# Side-chain replacements in a nanobody against a Bacteroidales lipocalin-like protein

The site on this target, a lipocalin-like domain-containing protein from Bacteroidales, mixes greasy and charged side chains across several strands and their adjoining loops. A binder must cover the nonpolar surface while leaving buried polar groups with hydrogen-bond partners. All structures and binding outcomes here are computed, not measured.

Target sequence: MVCMTWGCDKKWPINGNLDGYWQLMTVETKANGTKTDCHRMYMGIQLHMVELTDLGGNGYKSFFGEFSYDEDQDIVIIKNLKGKNATSDDGQLAAIPDLNPYGINAQETVFKVVKADGKALILESDYARLTLRSF

Starting nanobody: QVQLVESGGGLVQAGGSLRLSCAASGRILSDASYGWFRQAPGKEREFVAVVSPSDTNRDYAHSVKGRFTISRDNAKNTVYLQMNSLKPEDTAVYYCAVGDSSRFRFMFDYWGQGTQVTVSS

The predicted pose of the binder on its target:
């Protein structure tokens, strides 16, 4: 049994060093190596949820979706992203071009965890390398 | 700085109803969202319901939609979960949670101790 006691239910975070609040600092697309400095854009990770939000007035949309972390393989999967005002039961997924500013180009994205020390987080997919800083 | 205390759990037969309460105290932001989560034995904690500060944006896990209702009473700093048509698979410890800011809708910084709900067939 994975977690048997009430104290185990209080233990936080389940995603280890990936859990918490992150500022997205840069997005580097792999096809052309273009590196974009992000302005007040954020990723929140908790339990099996991820939230992407624009607080910088960049005109980007905000989203939430499913997050899973395989610690043994050091792999993250982000999928089923929906607009921030949708319900979790809503079947309409976010349009891919709206996700591109966050370094995401598919509704299911597999990231390798390049670095996760609690202060810096670097995630890399076939599409992009994301550099994040805890805040 | 914020304390959350759940109550109202217990043993109920399938098809029955329970109402959970979560009393919040301490420094609570007026623009915080509240949520309910649950954890069954051998499973990870999962989302059940969330309500926005204005009580105009509510969301539910698919498995409970139409049966469970989240509501809040801001005057009492209390959030409720009305659970109807209960099923054995609803058996879990139920946790209340509240966020620390309006930056995120689905991030929760403070968690209660949980209240056990057991649904017998």
């Amino acid at each position: 049994m994975v977690c048997m006691t009430w104290g185990c239910d209080k233990k936080w975070p389940i995603n280890g060093n990936l859990d918490g609040y992150w500022q997205l600092m840069t997005v580097e697309t792999k096809a052309n190596g273009t590196k974009t400095d992000c302005h007040r854009m954020y990723m929140g990770i908790q339990l099996h949820m991820v939230e992407l939000t624009d607080l910088g007035g960049n005109g980007y949309k905000s989203f939430f979706g499913e997050f899973s972390y395989d610690e043994d393989q050091d792999i993250v999967i982000i999928k089923n992203l929906k607009g921030k005002n949708a319900t979790s039961d809503d079947g309409q997924l976010a349009a891919i071009p709206d996700l591109n500013p966050y370094g995401i180009n598919a509704q299911e994205t597999v990231f390798k965890v390049v670095k996760a020390d609690g202060k810096a987080l670097i995630l890399e997919s076939d599409y992009a390398r994301l550099t994040l800083r805890s805040f | 700085q914020v304390q959350l205390v759940e109550s109202g759990g217990g043993l109920v037969q399938a098809g029955g109803s329970l109402r959970l309460s979560c009393a919040a105290s301490g420094r609570i932001l007026s623009d915080a969202s509240y949520g309910w989560f649950r954890q069954a034995p051998g499973k990870e904690r999962e989302f059940v319901a969330v309500v926005s500060p204005s009580d105009t944006n509510r969301d539910y896990a698919h498995s409970v939609k139409g049966r469970f209702t989240i509501s809040r009473d801001n005057a009492k700093n209390t959030v409720y979960l009305q659970m109807n048509s209960l099923k054995p698979e609803d058996t879990a410890v139920y946790y209340c949670a509240v966020g620390d800011s309006s930056r995120f809708r689905f991030m929760f910084d403070y968690w209660g101790q949980g209240t056990q709900v057991t649904v017998s067939s």

Numbering is sequential along each chain and follows no antibody scheme. The nanobody initially meets the target through CDR3, part of CDR2 and several framework residues. Every replacement is in the nanobody, and each mutant is made from and compared with the baseline, the best design so far.

## 1. Positions 105, 106 and 109

The CDR3 replacements are R to N at position 105, F to M at 106 and D to E at 109. R105 hydrogen-bonds to the target's K84 and A86 backbone, F106 rests against target M49 and F64, and both make backbone bonds to target E51. D109 bonds to target Y21.

Predicted association deteriorates sharply. No reliable binding arrangement emerges, and no replacement can be singled out.

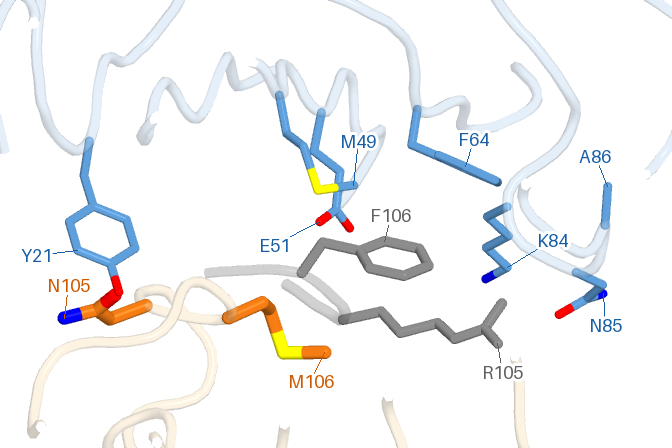
F to M at 106 and R to N at 105 on the baseline pose near target M49, E51 and K84, with old side chains gray, new ones orange and target residues blue. Only one of the repeated predictions is pictured each time, with dashes for its possible hydrogen bonds; some don't hold up in repeat predictions, and the text doesn't count them.

## 2. Positions 106, 108 and 109

This mutant has F to M at position 106, F to L at 108 and D to N at 109. F106 covers target M49 and F64, the F108 backbone bonds to target Q46, and D109 bonds to target Y21.

It is predicted to fall far behind the baseline. The nanobody binds differently, with M106 against target M49 and V50, L108 against target W12 and L47, and N109 disengaged. Losing two rings may unsettle the loop.

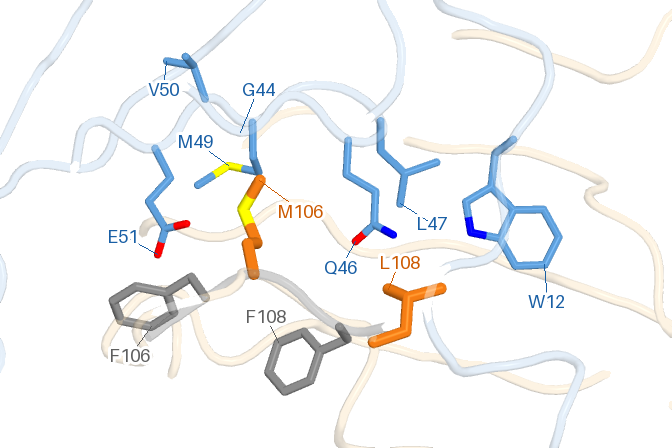
F to M at 106 and F to L at 108, with target W12, L47, M49 and V50.

## 3. Positions 104 and 108

The replacements are F to L at position 104 and F to M at 108. F104 lies among target Y21, Y42, M43, G44, E51 and F135, while F108 makes its backbone bond to target Q46.

The prediction is a much worse binder, without a dependable placement. Leucine may cover the broad patch under F104 poorly, though either replacement could be responsible.

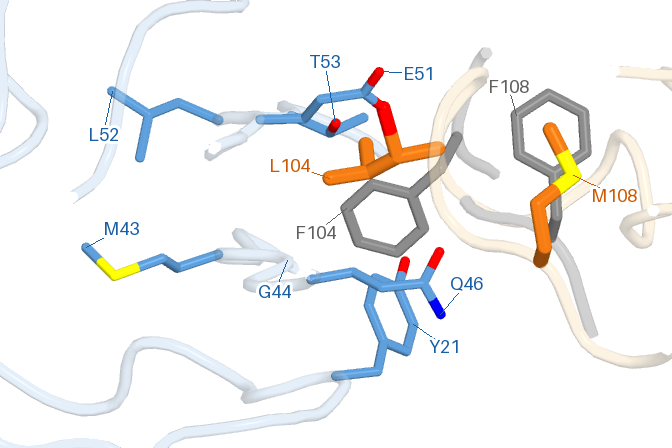
F to L at 104 and F to M at 108, with target Y21, G44, Q46 and E51.

## 4. Positions 104 and 107

Here F to L at position 104 accompanies M to Q at 107. F104 occupies the patch around target Y21 and G44, and M107 lies along target G20, Y21, G44, I45 and Q46.

The modelled interface is much less stable, and its geometry is uncertain. A smaller side chain beside a more polar one plausibly weakens the nonpolar center of the contact.

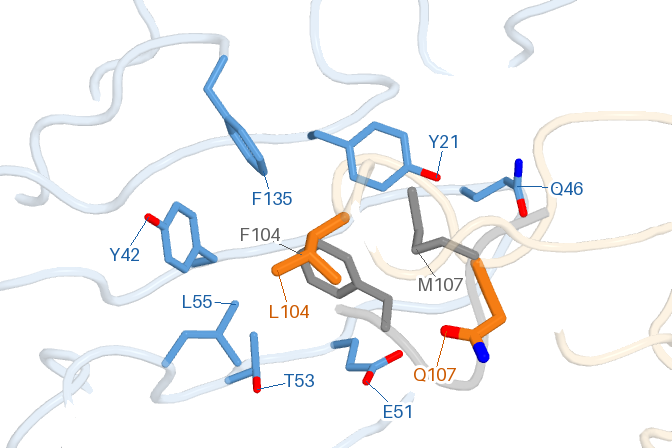
F to L at 104 and M to Q at 107 on the baseline pose, near target Y21, Y42 and Q46.

## 5. Positions 105, 107 and 108

The replacements are R to Y at position 105, M to F at 107 and F to N at 108. R105 bonds to target E51, K84 and A86, M107 lines the target's G44–Q46 strand, and F108 bonds to target Q46.

Computed association deteriorates greatly, leaving no trustworthy pose. A rigid ring may not fit where methionine bends along the strand, but the effects are inseparable.

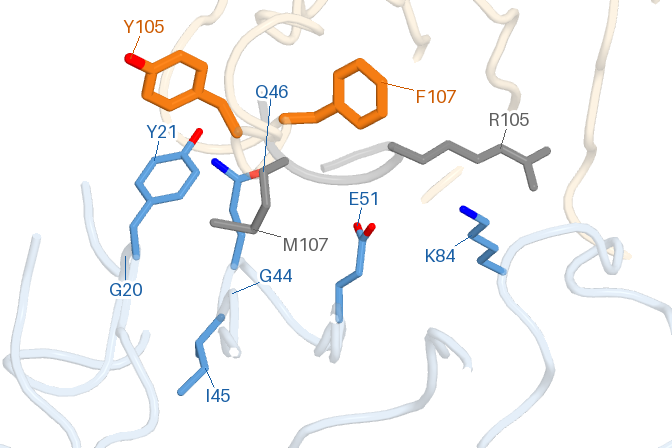
R to Y at 105 and M to F at 107 on the baseline pose, near target G44, Q46 and K84.

## 6. Position 106

The only replacement is F to Y at position 106, where the ring contacts target M49 and F64 and the backbone bonds to target E51.

The mutant is predicted to come out ahead and becomes the baseline. Y106 keeps those contacts and also leans on target E51. Nearby, R103 gains a backbone bond to target T53, and M107 trades target G20 for M49 and V50. Tyrosine probably preserves the aromatic fit while presenting a hydroxyl to polar surroundings.

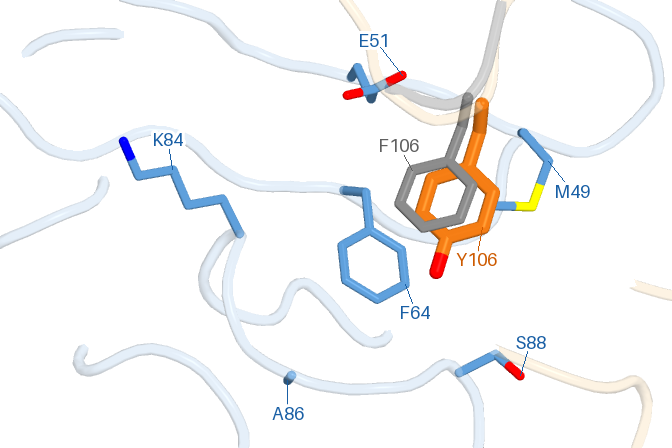
F to Y at 106, with target M49, E51, F64 and K84.

## 7. Position 58

In CDR2, the replacement is R to N at position 58. R58 only grazes target T87.

No real change in binding is predicted, and the baseline stays. N58 just brushes target S88, suggesting that this side chain contributes little.

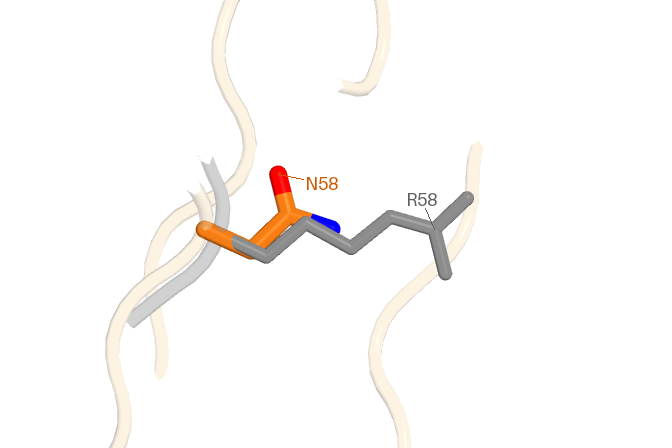
R to N at 58, with no target residue close enough to draw.

## 8. Positions 59 and 108

This mutant pairs D to R at position 59 with F to L at 108. D59 contacts target T87 and hydrogen-bonds to target S88, but sits near the like-charged target D89. F108 bonds to target Q46.

The interface is predicted to be far less stable, and no convincing complex forms. Arginine could relieve the repulsion, but its bulk or the loss of F108 may outweigh that.

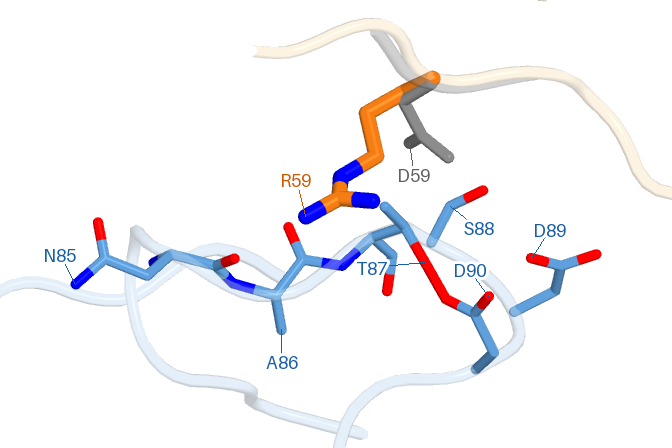
D to R at 59 on the baseline pose, beside target T87, S88 and D89.

## 9. Positions 104 and 108

The replacements are F to L at position 104 and F to I at 108. F104 spans target Y21, Y42–G44 and E51, and F108 bonds to target Q46.

Modelled association again deteriorates severely, with no settled pose. As in mutant 3, hydrophobicity alone seems not to substitute for this pair of rings.

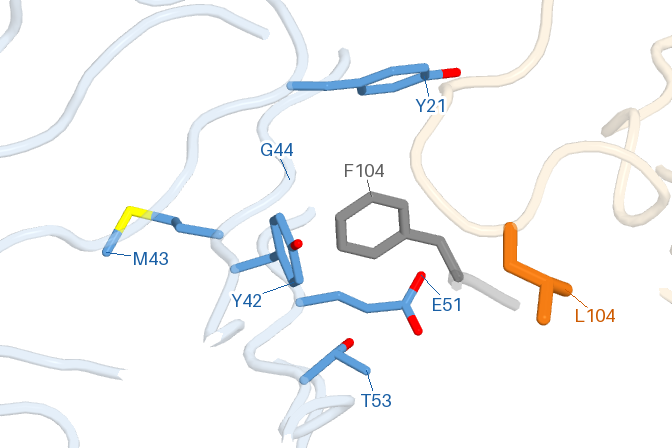
F to L at 104 on the baseline pose, near target Y21, Y42, G44 and E51.

## 10. Positions 55 and 106

D to E at position 55, in CDR2, accompanies Y to F at 106. D55 has no lasting target contact, while Y106 touches target M49, E51 and F64.

This mutant is expected to fall behind the baseline. E55 remains free, and F106 keeps the same partners. M107 returns from target M49 and V50 to G20, and framework E44 meets target K10. Given mutant 6, the missing hydroxyl is the likelier cause.

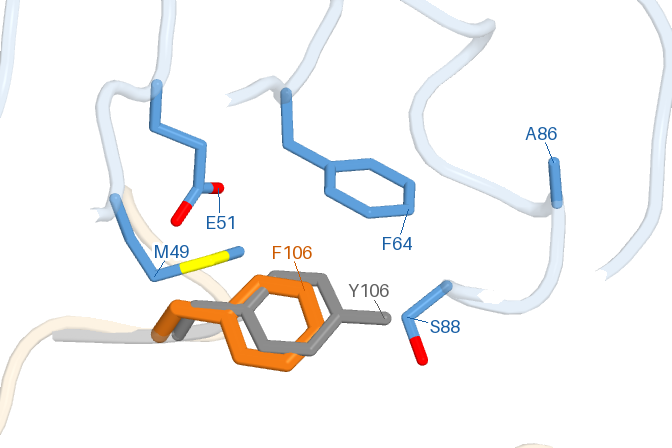
Y to F at 106, with target M49, E51 and F64.

## 11. Position 108

The single replacement is F to A at position 108. The only steady target contact of F108 is its backbone bond to Q46.

The result is a far worse predicted binder that cannot be placed reliably. The contacts do not explain this, since alanine offers the same backbone groups. The ring may instead support the shape of CDR3.

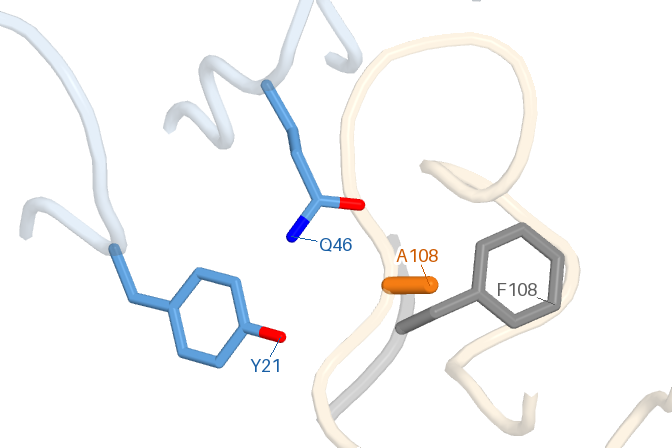
F to A at 108 on the baseline pose, near target Y21 and Q46.

## 12. Positions 55, 59 and 105

The replacements are D to E at position 55, D to N at 59 and R to M at 105. D55 is free, D59 bonds to target S88 close to target D89, and the R105 backbone bonds to target E51.

The modelled interface is more stable, and all three replacements carry forward. E55 stays free, N59 exchanges its former contacts for target F64, and M105 keeps the backbone bond while resting against target K84. N57 and R103 reach target N85 and K84, respectively, although E44 loses its bond to target H48. Removing like charges near target D89 and K84 may help, but no replacement is isolated.

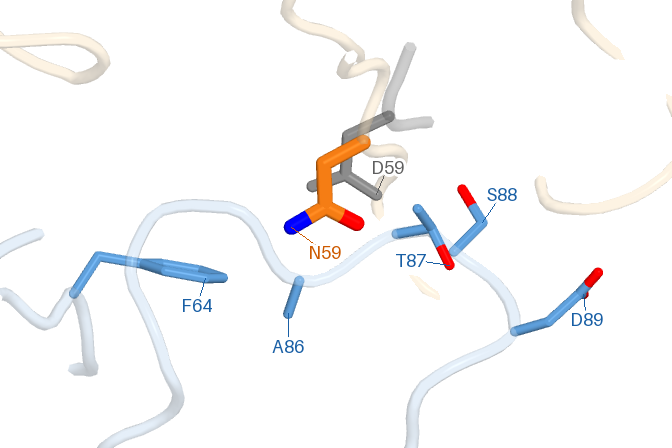
D to N at 59, with target F64, S88 and D89.

## 13. Positions 57 and 109

This mutant has N to S at position 57, in CDR2, and D to G at 109. N57 touches and hydrogen-bonds to target N85. D109 bonds to target Y21 but lies near the like-charged target D9.

Predicted association improves, making this the baseline. S57 bonds to the target's N85 backbone, and G109 only skims target Y21, which now bonds to the nanobody's D100. E44 regains its bond to target H48, and R103 contacts target Y42. Relief of repulsion with Y21 still satisfied is a plausible reason, though serine may also contribute.

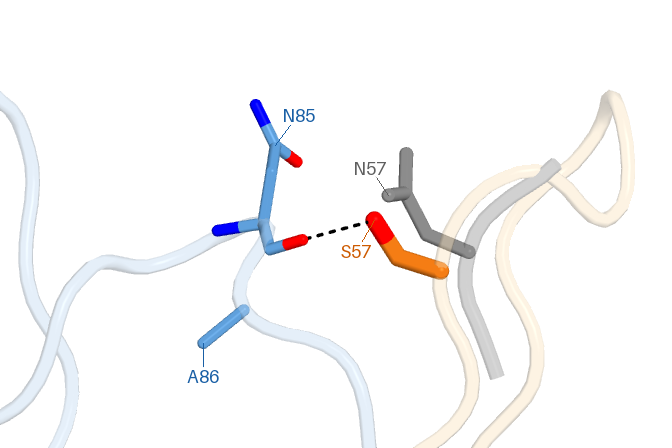
N to S at 57, with target N85 and A86.

## 14. Positions 59 and 103

The replacements are N to Q at position 59 and R to K at 103. N59 now lightly touches target F64, A86 and S88. R103 lies against target Y42, L55 and F135, with a backbone bond to target K84.

The mutant is predicted to come out about level and is not kept. Q59 remains peripheral, and K103 keeps arginine's contacts while adding a backbone bond to target T53. Either long, basic side chain apparently serves.

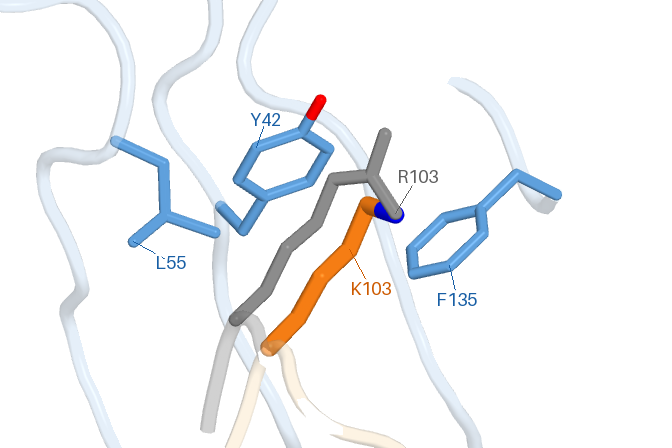
R to K at 103, with target Y42, L55 and F135.

## 15. Positions 103 and 108

Here R to L at position 103 accompanies F to I at 108. R103 covers target Y42, L55 and F135, and F108 bonds to target Q46.

The prediction is a much worse binder. The pose shifts, and L103 loses target Y42, while F104 and M107 lose target F135 and G20, respectively. I108 retains the backbone bond, so that bond alone seems insufficient. Leucine's shorter reach may add to the loss.

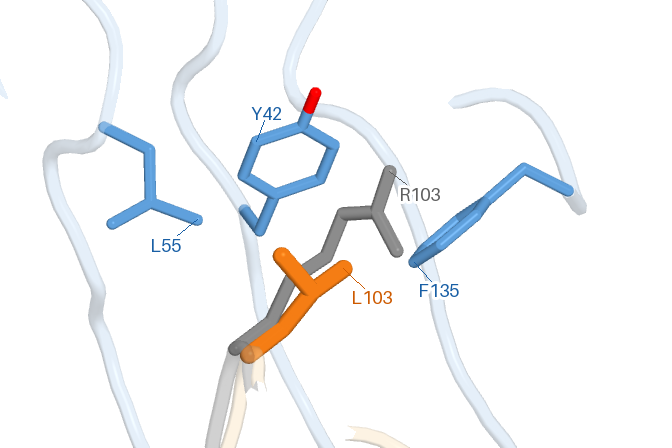
R to L at 103, with target Y42, L55 and F135.

## 16. Positions 100, 107 and 108

The replacements are D to V at position 100, M to W at 107 and F to S at 108. D100 bonds to target Y21, M107 lies along target G20, Y21 and G44–Q46, and F108 bonds to target Q46.

The computed interface is far less stable, with no credible arrangement. Valine cannot supply the side-chain hydrogen bond and tryptophan may crowd the strand, but losing F108 could suffice.

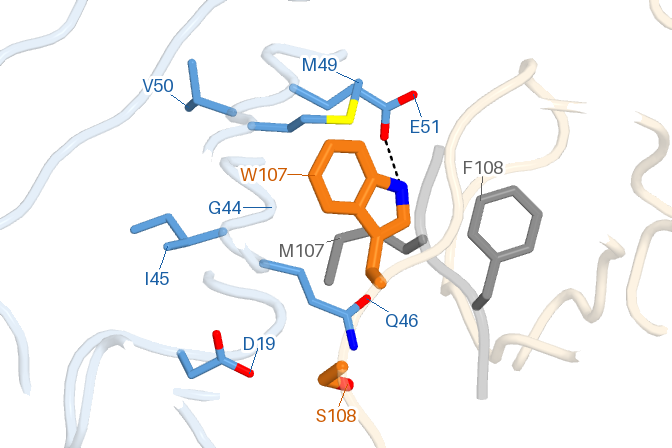
M to W at 107 and F to S at 108, with target G44, I45 and Q46.

## 17. Positions 104 and 106

This mutant combines F to P at position 104 with Y to F at 106. F104 fills the patch around target Y21 and G44. Y106 contacts target E51, F64 and K84, bonding to E51 through its backbone and to the K84 backbone through its side chain.

Predicted association deteriorates markedly. The nanobody shifts, leaving P104 against target L55 and F135 and F106 against target D9. S57 and D100 lose their hydrogen bonds, despite new contacts from the nanobody's V50 and T56. Proline probably distorts the loop, and phenylalanine lacks the bonding hydroxyl.

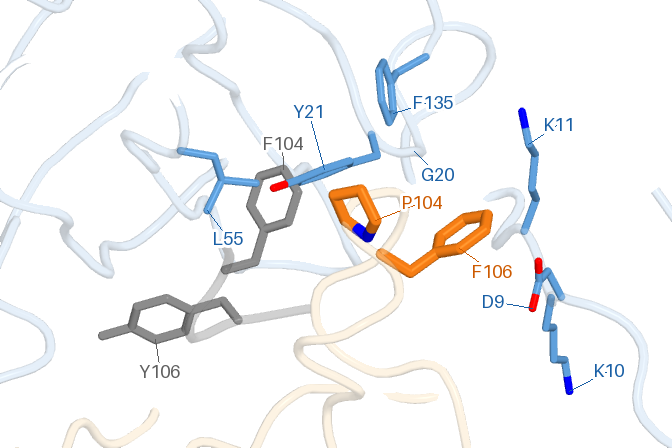
F to P at 104 and Y to F at 106, with the old nanobody laid onto the new pose near target D9, L55 and F135.

## 18. Positions 106 and 108

The replacements are Y to H at position 106 and F to Y at 108. Y106 engages target E51, F64 and K84, and F108 bonds to target Q46.

The mutant is expected to fall far behind, and its pose is unresolved. Both positions stay aromatic, so size and polarity presumably matter too at one or both.

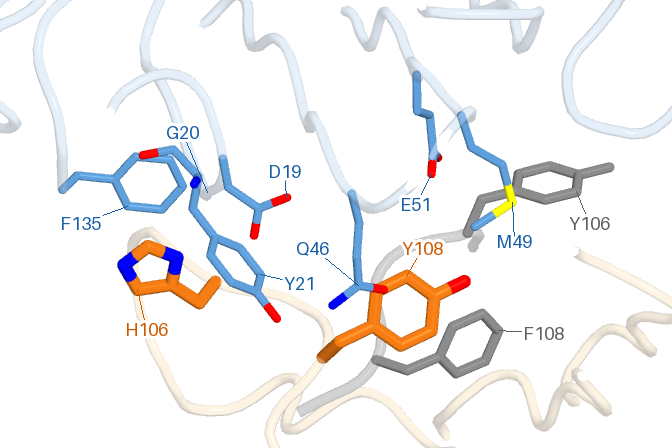
Y to H at 106 and F to Y at 108 on the baseline pose, near target Q46, M49 and E51.

## What the predictions favor

The best design is mutant 13, which carries E55, S57, N59, M105, Y106 and G109. Its interface is modelled with confidence, and it is predicted to bind far better than the starting nanobody.

Final nanobody: QVQLVESGGGLVQAGGSLRLSCAASGRILSDASYGWFRQAPGKEREFVAVVSPSETSRNYAHSVKGRFTISRDNAKNTVYLQMNSLKPEDTAVYYCAVGDSSRFMYMFGYWGQGTQVTVSS

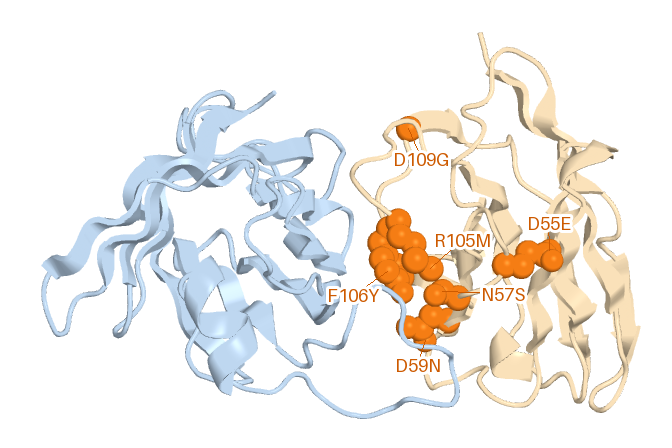
The final complex, with the target pale blue, the nanobody pale orange and side chains that differ from the start as orange spheres.

The predictions favor an interface carried by nanobody positions 103–108, whose backbone bonds to target K84, E51 and Q46. Position 103 suits arginine or lysine across target Y42, L55 and F135, and 105 accommodates methionine against target K84. The clearest preferences are tyrosine at 106, with its ring against target F64 and its hydroxyl toward the K84 backbone, and phenylalanine at 108, possibly as a loop support. F104 and M107 cover the surface around target Y21 and G44 and appear worth keeping, although neither is replaced alone.

At the edges, the favored design has D100 bonding to target Y21, S57 bonding to target N85, and framework F37, E44 and F47 against target L47–M49. Position 58 tolerates arginine or asparagine. The predictions argue against acidic side chains at 59 and 109, near target D89 and D9, though only on evidence from combined replacements. They argue more strongly against giving up the rings at 104 and 106, and most firmly against replacing F108.